The binder covers a patch of strands and loops on a YdhG-like domain-containing protein from Microbacterium. The surface mixes aromatic side chains, small glycines and alanines, and scattered polar and charged groups.

The target sequence is: MKPTGADPDEYLAAVTPAVRQRDAHALSRLMTRITGEEPAMWGSIVGFGSYHYRYPTGTEGDAPVASFAPRKTAITLYLPDGVEAHAEELAALGPHTTGAGCLYLKNLDDVDTAVLEEIVRASVRTVTATDFGTPAGDGSGRR

The starting design, a helical minibinder of 86 residues, is: MKFEEFKKFVKEEIGGPIDEKPFEELARKYYEILKNEKLTLEDINKVLDLNEEESKKAKKPPEYEKWMQKFLPIMMIIMAKKLENQ

The two are predicted to dock like this:
Amino acid sequence: MKPTGADPDEYLAAVTPAVRQRDAHALSRLMTRITGEEPAMWGSIVGFGSYHYRYPTGTEGDAPVASFAPRKTAITLYLPDGVEAHAEELAALGPHTTGAGCLYLKNLDDVDTAVLEEIVRASVRTVTATDFGTPAGDGSGRR
Amino acid sequence: MKFEEFKKFVKEEIGGPIDEKPFEELARKYYEILKNEKLTLEDINKVLDLNEEESKKAKKPPEYEKWMQKFLPIMMIIMAKKLENQ
């Protein structure tokens, strides 16, 4: 799962502005703690762990269990199980915006970090469930 | 890969009304970024920017947002597979 070989420590050290960099480091620590995995770069995405996917057409491979990307105006957290799965927690989180499978945070000081941790933990549990990423053609709970 | 093949892949993986204008237009935007065999860092950033921009649009057709939620993971999988092969 190490697609580019870039060093996550060097990437995070170069993040600007300072609030984005601070928050990127905080998210890296949070996701390391939740997944038990070290960060790895997927281009500009900081990813943690891997899960296997298999689609009905036979497409398969690995993707990060948890991931984020520091962006120009916010940090993007990627939720492979979708934002709707976290609607209740998002309502309690504090200032944020969402997109399709994405949570955007401008400043972690503005949000309830315990709620944020709940969102990431719930997403990781869903993504690491035995049937995530294998929607059909598997008898082990996916067929 | 040609655009019609990309559309067929997306339709088979996540369904949706891929031939309807707003869905097809989004699929084409992603396709134009991802159609080459090699994936650059700039391409990855363009995919992330595109997802953010489309997610912010105030007026969206019915079912578009649910479809987009399935679409991004598929794009991340395509990107991961391309990076794995280079």

The binder meets the target mainly through helices 3 and 4, with some contact from helix 1. Each mutant is made from the best binder so far, called the working design, and is compared with it. All structures and outcomes here are computed predictions, untested by experiment.

The first mutant combines L48K and I77M. In helix 3, the binder's Leu48 rests against the target's Ile45, Arg71 and Tyr78, while Ile77 in helix 4 lies on the target's Tyr53 and Tyr55. Relative to the working design, the pair is likely very detrimental to binding. No reliable bound structure emerges. A lysine may be unwelcome beside an arginine and a hydrophobic surface, but either mutation could be responsible.

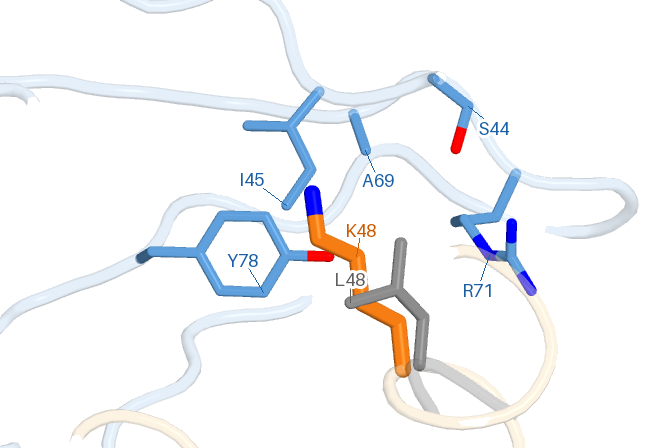
L48K is overlaid on the earlier pose, with the old side chain gray, the new one orange, and target residues including Ile45, Arg71 and Tyr78 blue. Throughout, dashed lines are the polar contacts of just the one model drawn; the discussion ignores those that don't recur across predictions.

Next come E12K in helix 1 and M68Q in helix 4. The binder's Glu12 touches the target's Thr57, and its Met68 touches the target's Ala100. This mutant should bind about as avidly as the working design, and it is not kept. Both new side chains retain those partners, although the binder's Leu41 and Ala80 lose contacts. Neither mutated position seems to depend much on its original chemistry.

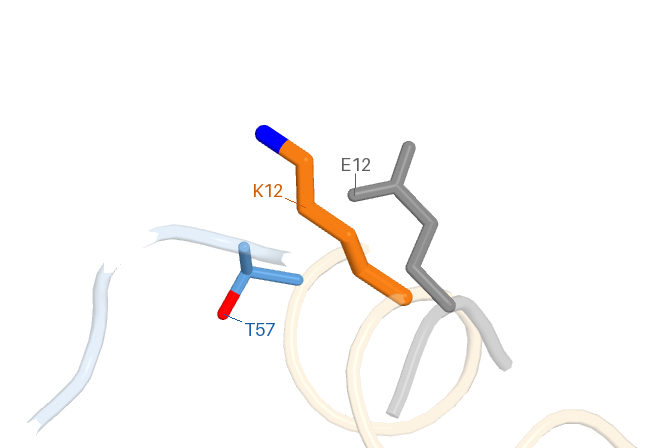
E12K is shown beside the target's Thr57.

S55F and I74L are made together. The binder's Ser55, in helix 3, lies against the target's Gly99 and hydrogen-bonds to the backbone of Ala100 next to it; Ile74, in helix 4, touches the target's Tyr55. The resulting complex is likely much tighter, and this mutant becomes the working design. Phe55 spreads across the target's Thr98, Gly99 and Ala100, whose small side chains plausibly leave room for a flat ring, while Leu74 stays on Tyr55. The binder's Glu13 also gains a hydrogen bond to the target's Thr59, and its Pro73 reaches Ala100 as its Met68 lets go. This comparison alone cannot divide the credit.

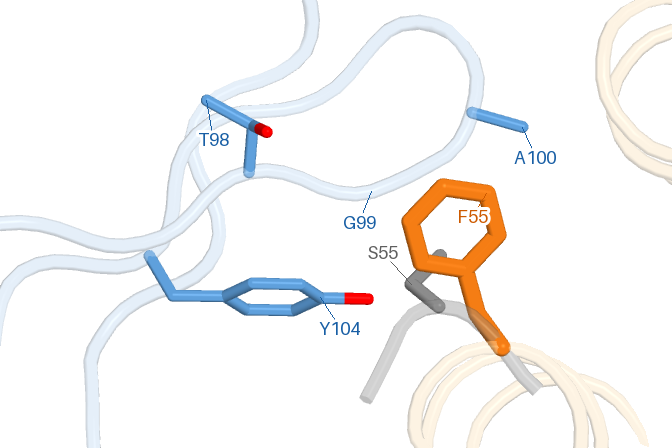
S55F is shown with the target's Thr98, Gly99, Ala100 and Tyr104.

L74I restores isoleucine where the binder's Leu74 meets the target's Tyr55, leaving Phe55 in place. The reversal is likely to be highly detrimental to binding. Ile74 only grazes the tyrosine. The two side chains are isomers, so shape probably matters: isoleucine branches closer to the backbone and may reach the ring less easily. Leu74 evidently contributes in its own right, and it stays.

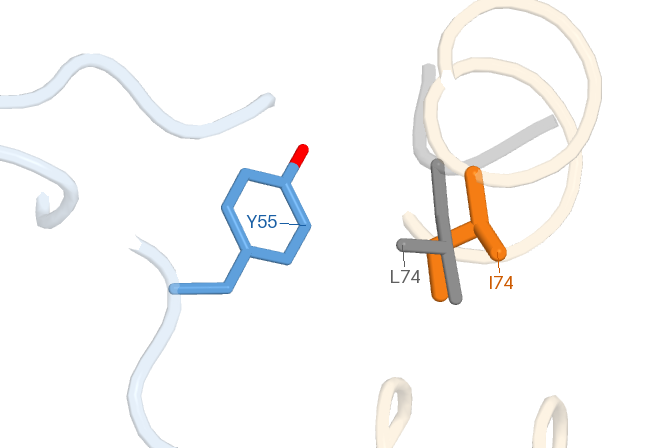
L74I is shown next to the target's Tyr55.

Another mutant pairs E13S with I77V. The binder's Glu13, in helix 1, lies along the target's Tyr55 and Thr57 and hydrogen-bonds to Thr57 and Thr59; its Ile77 touches the target's Tyr53, Tyr55 and Arg143. This binder should bind far less avidly than the working design. Ser13 keeps only Tyr55, and Val77 keeps the tyrosines but not the arginine. The lost hydrogen bonds are a plausible cost, though either shortened side chain could matter.

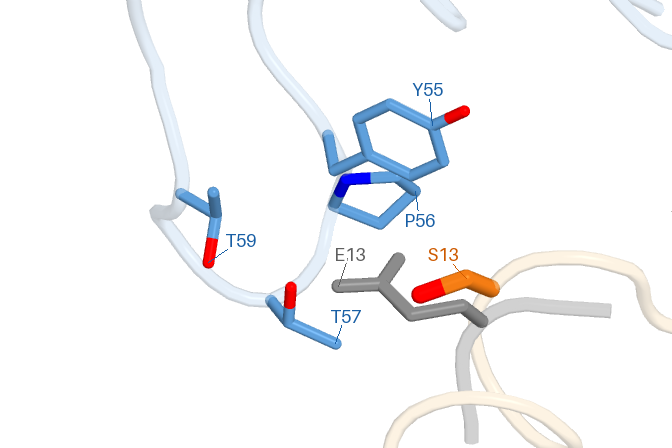
E13S is shown with the target's Tyr55, Pro56, Thr57 and Thr59.

L48F comes with E84K. The binder's Leu48 now touches the target's Ile45 and Arg71. Its Glu84, near the end of helix 4, contacts the target's Trp42 and Asp62, hydrogen-bonding to the aspartate's backbone despite their like charges. The complex is likely much looser than with the working design. The binder cannot be placed with confidence, so no contacts explain the loss. Lysine near aspartate looks attractive on paper, but it may forfeit the backbone bond, or phenylalanine may crowd its neighbors.

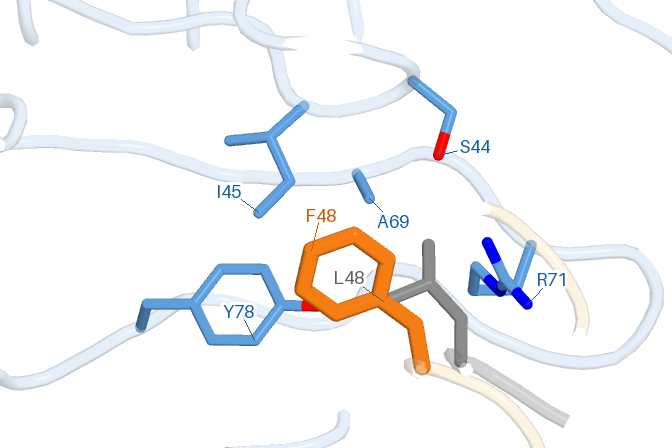
L48F is shown among target residues including Ile45, Arg71 and Tyr78.

D49V and E52F both replace acids in helix 3. The binder's Asp49 and Glu52 each form a salt bridge with the target's Arg71, and Glu52 also leans on the target's Tyr104. Together the mutations are likely very harmful to binding. The prediction settles on no dependable arrangement. Neither replacement can pair with arginine, which suggests a cost to leaving that charge unpartnered, though their separate effects are unknown.

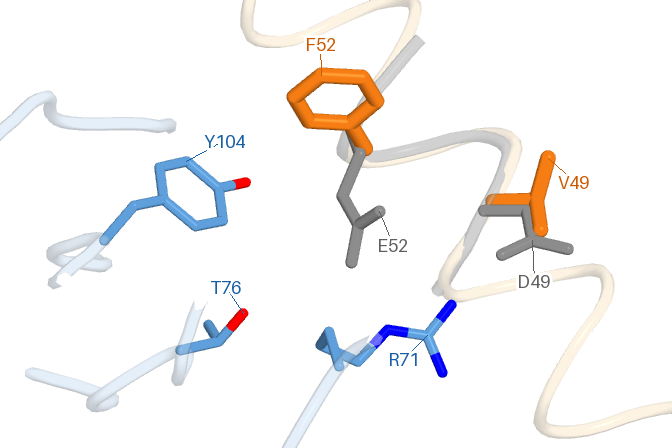
E52F and D49V are overlaid on the earlier pose near the target's Arg71, Thr76 and Tyr104.

In helix 4, L72W is combined with E84Y. The binder's Leu72 touches the target's Ala100, and its Glu84 sits against the target's Trp42 and Asp62. This mutant should bind much less avidly than the working design. Its position on the target is too uncertain to read contacts from. Both new side chains are bulky aromatics, and either might be hard to accommodate.

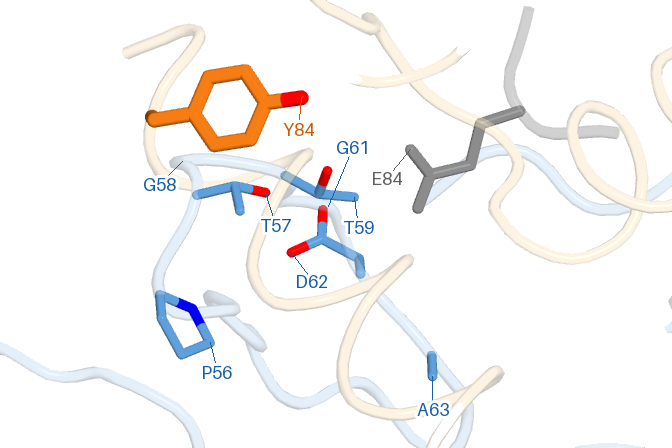
E84Y is overlaid on the earlier pose, with target residues including Thr59, Gly61 and Asp62.

E84Y is then made alone, replacing the same neighbor of the target's Trp42 and Asp62 while the binder keeps Leu72. The complex is likely far looser than with the working design, again with no trustworthy structure. Tyrosine here is therefore enough to cause the predicted loss, and the effect of L72W remains open. Glutamate's fit and backbone hydrogen bond may outweigh its repulsion from Asp62.

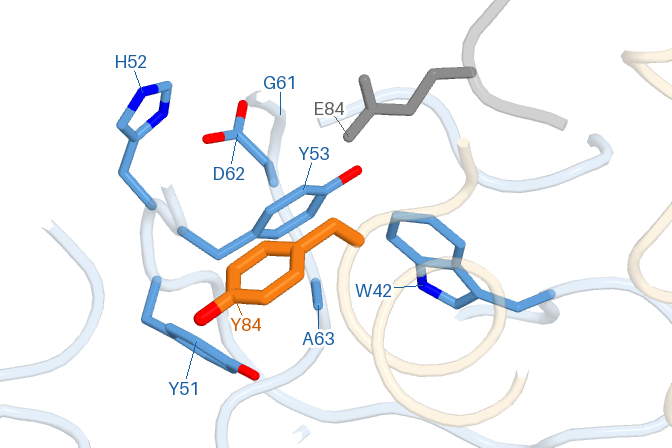
E84Y alone is overlaid on the earlier pose near the target's Trp42, Tyr53 and Asp62.

The next mutant carries E12H and A80D. The binder's Glu12 now only brushes the target's Thr57, while Ala80, in helix 4, rests on the target's Trp42. Relative to the working design, these mutations are likely strongly detrimental. No convincing binding mode is found. Suspicion falls on Asp80, since shedding water from a carboxylate to place it against tryptophan is costly, but His12 cannot be excluded.

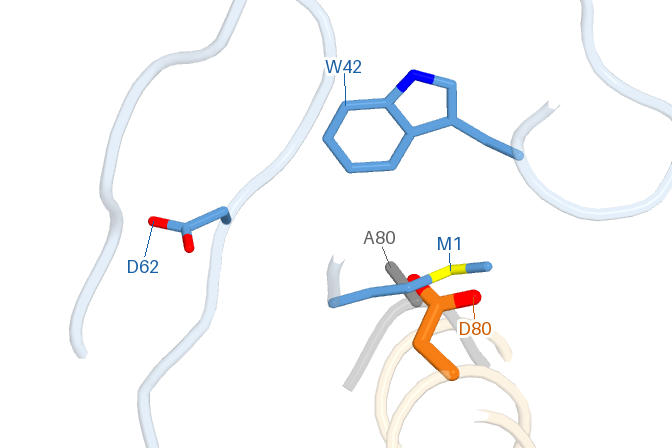
A80D is shown with the target's Met1, Trp42 and Asp62.

L74M puts a longer, unbranched side chain where the binder's Leu74 lies on the target's Tyr55. The binder should bind far less avidly as a result. Met74 still touches the ring, and the binder's Ile77 even gains a backbone hydrogen bond to the target's Tyr53, so the contacts do not account for the drop. Taken with L74I, it suggests that leucine's particular shape matters beyond being hydrophobic.

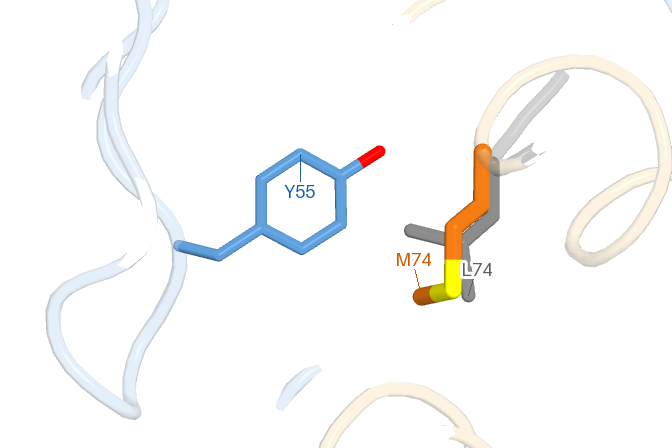
L74M is shown beside the target's Tyr55.

I77Y and E84H bring rings into helix 4. The binder's Ile77 contacts the target's Tyr53, Tyr55 and Arg143, and its Glu84 contacts the target's Trp42 and Asp62. The complex bearing both is likely much looser than with the working design, and its geometry is unresolved. Tyrosine may be too large for the space isoleucine fills, or histidine may substitute poorly for glutamate.

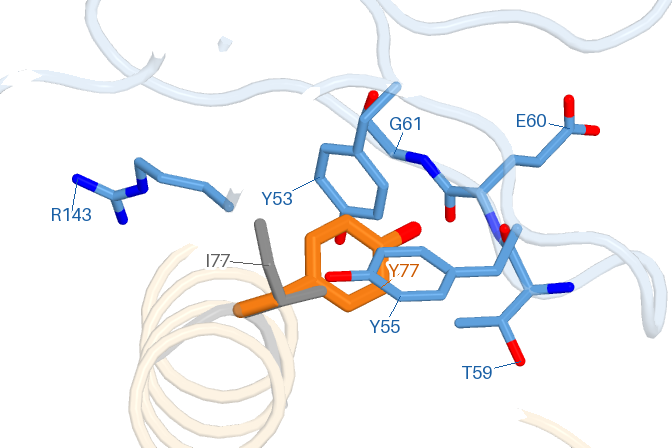
I77Y is overlaid on the earlier pose, with target residues including Tyr53, Tyr55 and Arg143.

E13D is paired with F55V. The binder's Glu13 hydrogen-bonds to the target's Thr57 and Thr59, and its Phe55 covers the target's Thr98 through Ala100. The pair is likely very detrimental to binding, and the binder shifts on the target. Asp13 keeps those hydrogen bonds and adds one to the Thr57 backbone, whereas Val55 touches only the target's Gly99 and Tyr104. Losing the ring is a tempting explanation, but the shorter acid could also pull the binder out of position.

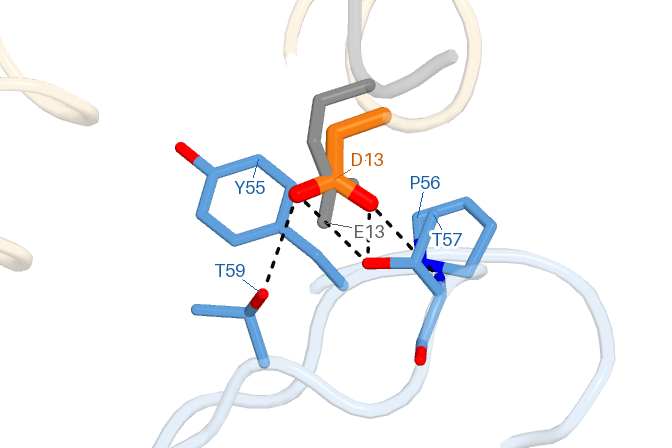
E13D is shown with the target's Tyr55, Pro56, Thr57 and Thr59.

E52D shortens the binder's Glu52, which lies against the target's Arg71 and Tyr104 and forms a salt bridge with the arginine. This mutant should bind much less avidly than the working design. Asp52 keeps the salt bridge and hydrogen-bonds to Tyr104, but the binder's Pro73 and Ala80 lose touch with the target's Ala100 and Trp42, respectively. Perhaps satisfying the shorter acid disturbs the seating of helix 4.

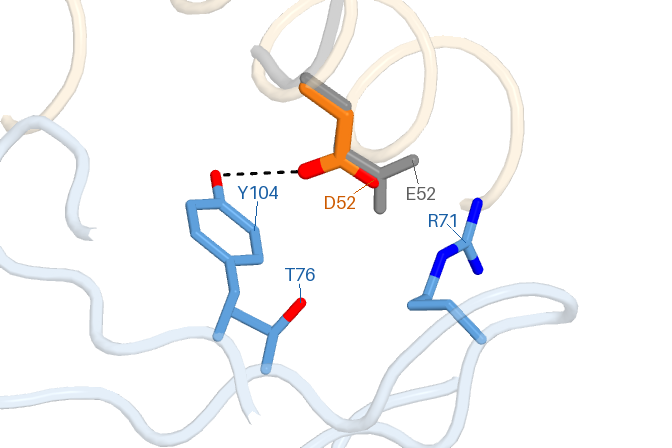
E52D is shown with the target's Arg71, Thr76 and Tyr104.

F55N places a small polar amide where the binder's Phe55 spans the target's Thr98, Gly99 and Ala100. The complex is likely looser than with the working design. Asn55 touches Gly99 and hydrogen-bonds to the target's Tyr104 and Ala100 backbone, but it misses Thr98, and the binder's Leu41, Glu52 and Pro73 lose some packing. The new bonds probably just replace bonds to water, giving less than the ring's broad contact does.

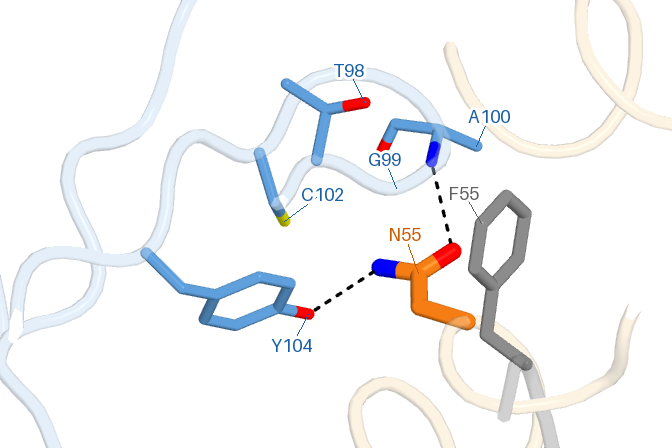
F55N is shown among target residues including Thr98, Gly99, Ala100 and Tyr104.

A80F enlarges the binder's Ala80, whose methyl group in helix 4 touches only the target's Trp42. The mutation is likely beneficial for binding, and it joins the working design. Phe80 keeps Trp42 and also reaches the target's Ile45, Ala63 and Pro64. It appears to fill a hydrophobic hollow that alanine leaves largely empty.

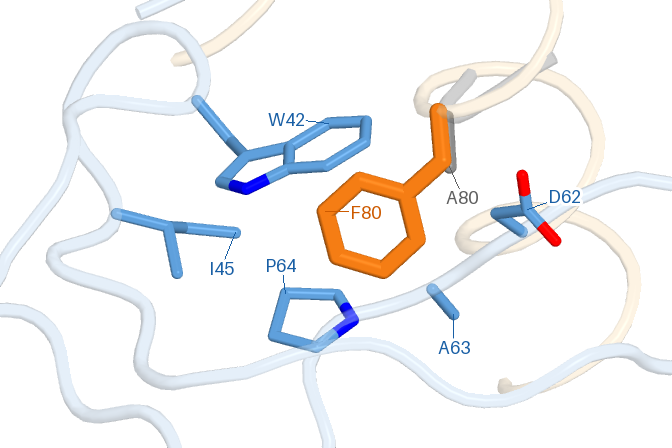
A80F is shown with the target's Trp42, Ile45, Asp62, Ala63 and Pro64.

The best design overall carries S55F, I74L and A80F. It is predicted to bind far better than the starting design, with a confidently modelled interface.

Its sequence is: MKFEEFKKFVKEEIGGPIDEKPFEELARKYYEILKNEKLTLEDINKVLDLNEEEFKKAKKPPEYEKWMQKFLPLMMIIMFKKLENQ

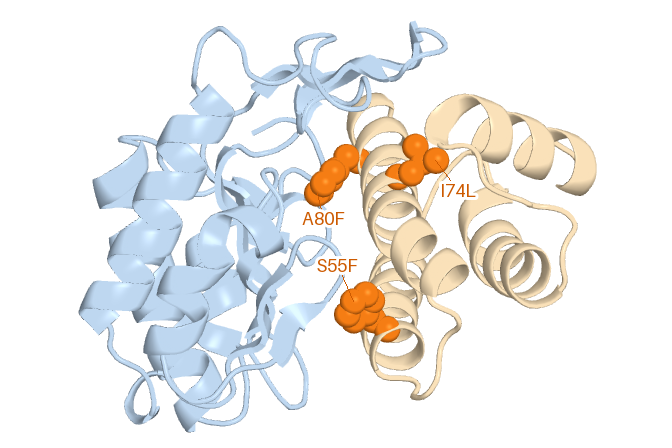
The whole final complex shows the target in pale blue and the binder in pale orange, with side chains that differ from the start as orange spheres.

For this target, the predictions favor well-fitted hydrophobic side chains. In the binder, that means phenylalanine at 55 over the target's Thr98 to Ala100, phenylalanine at 80 beside the target's Trp42, and leucine at 74 on the target's Tyr55. They also favor a full-length glutamate at 52 for the target's Arg71, and keeping Glu84 despite the target's nearby Asp62. The binder's aliphatic Leu48 and Ile77, hydrogen-bonding Glu13 and salt-bridging Asp49 look worth preserving too, although that evidence comes only from paired mutations.

The predictions disfavor isoleucine or methionine at 74, aspartate at 52, asparagine at 55 and tyrosine at 84, and less certainly a charge at 48 or 80. On this surface, they reward side chains of matching shape and reach more than they reward extra hydrogen bonds.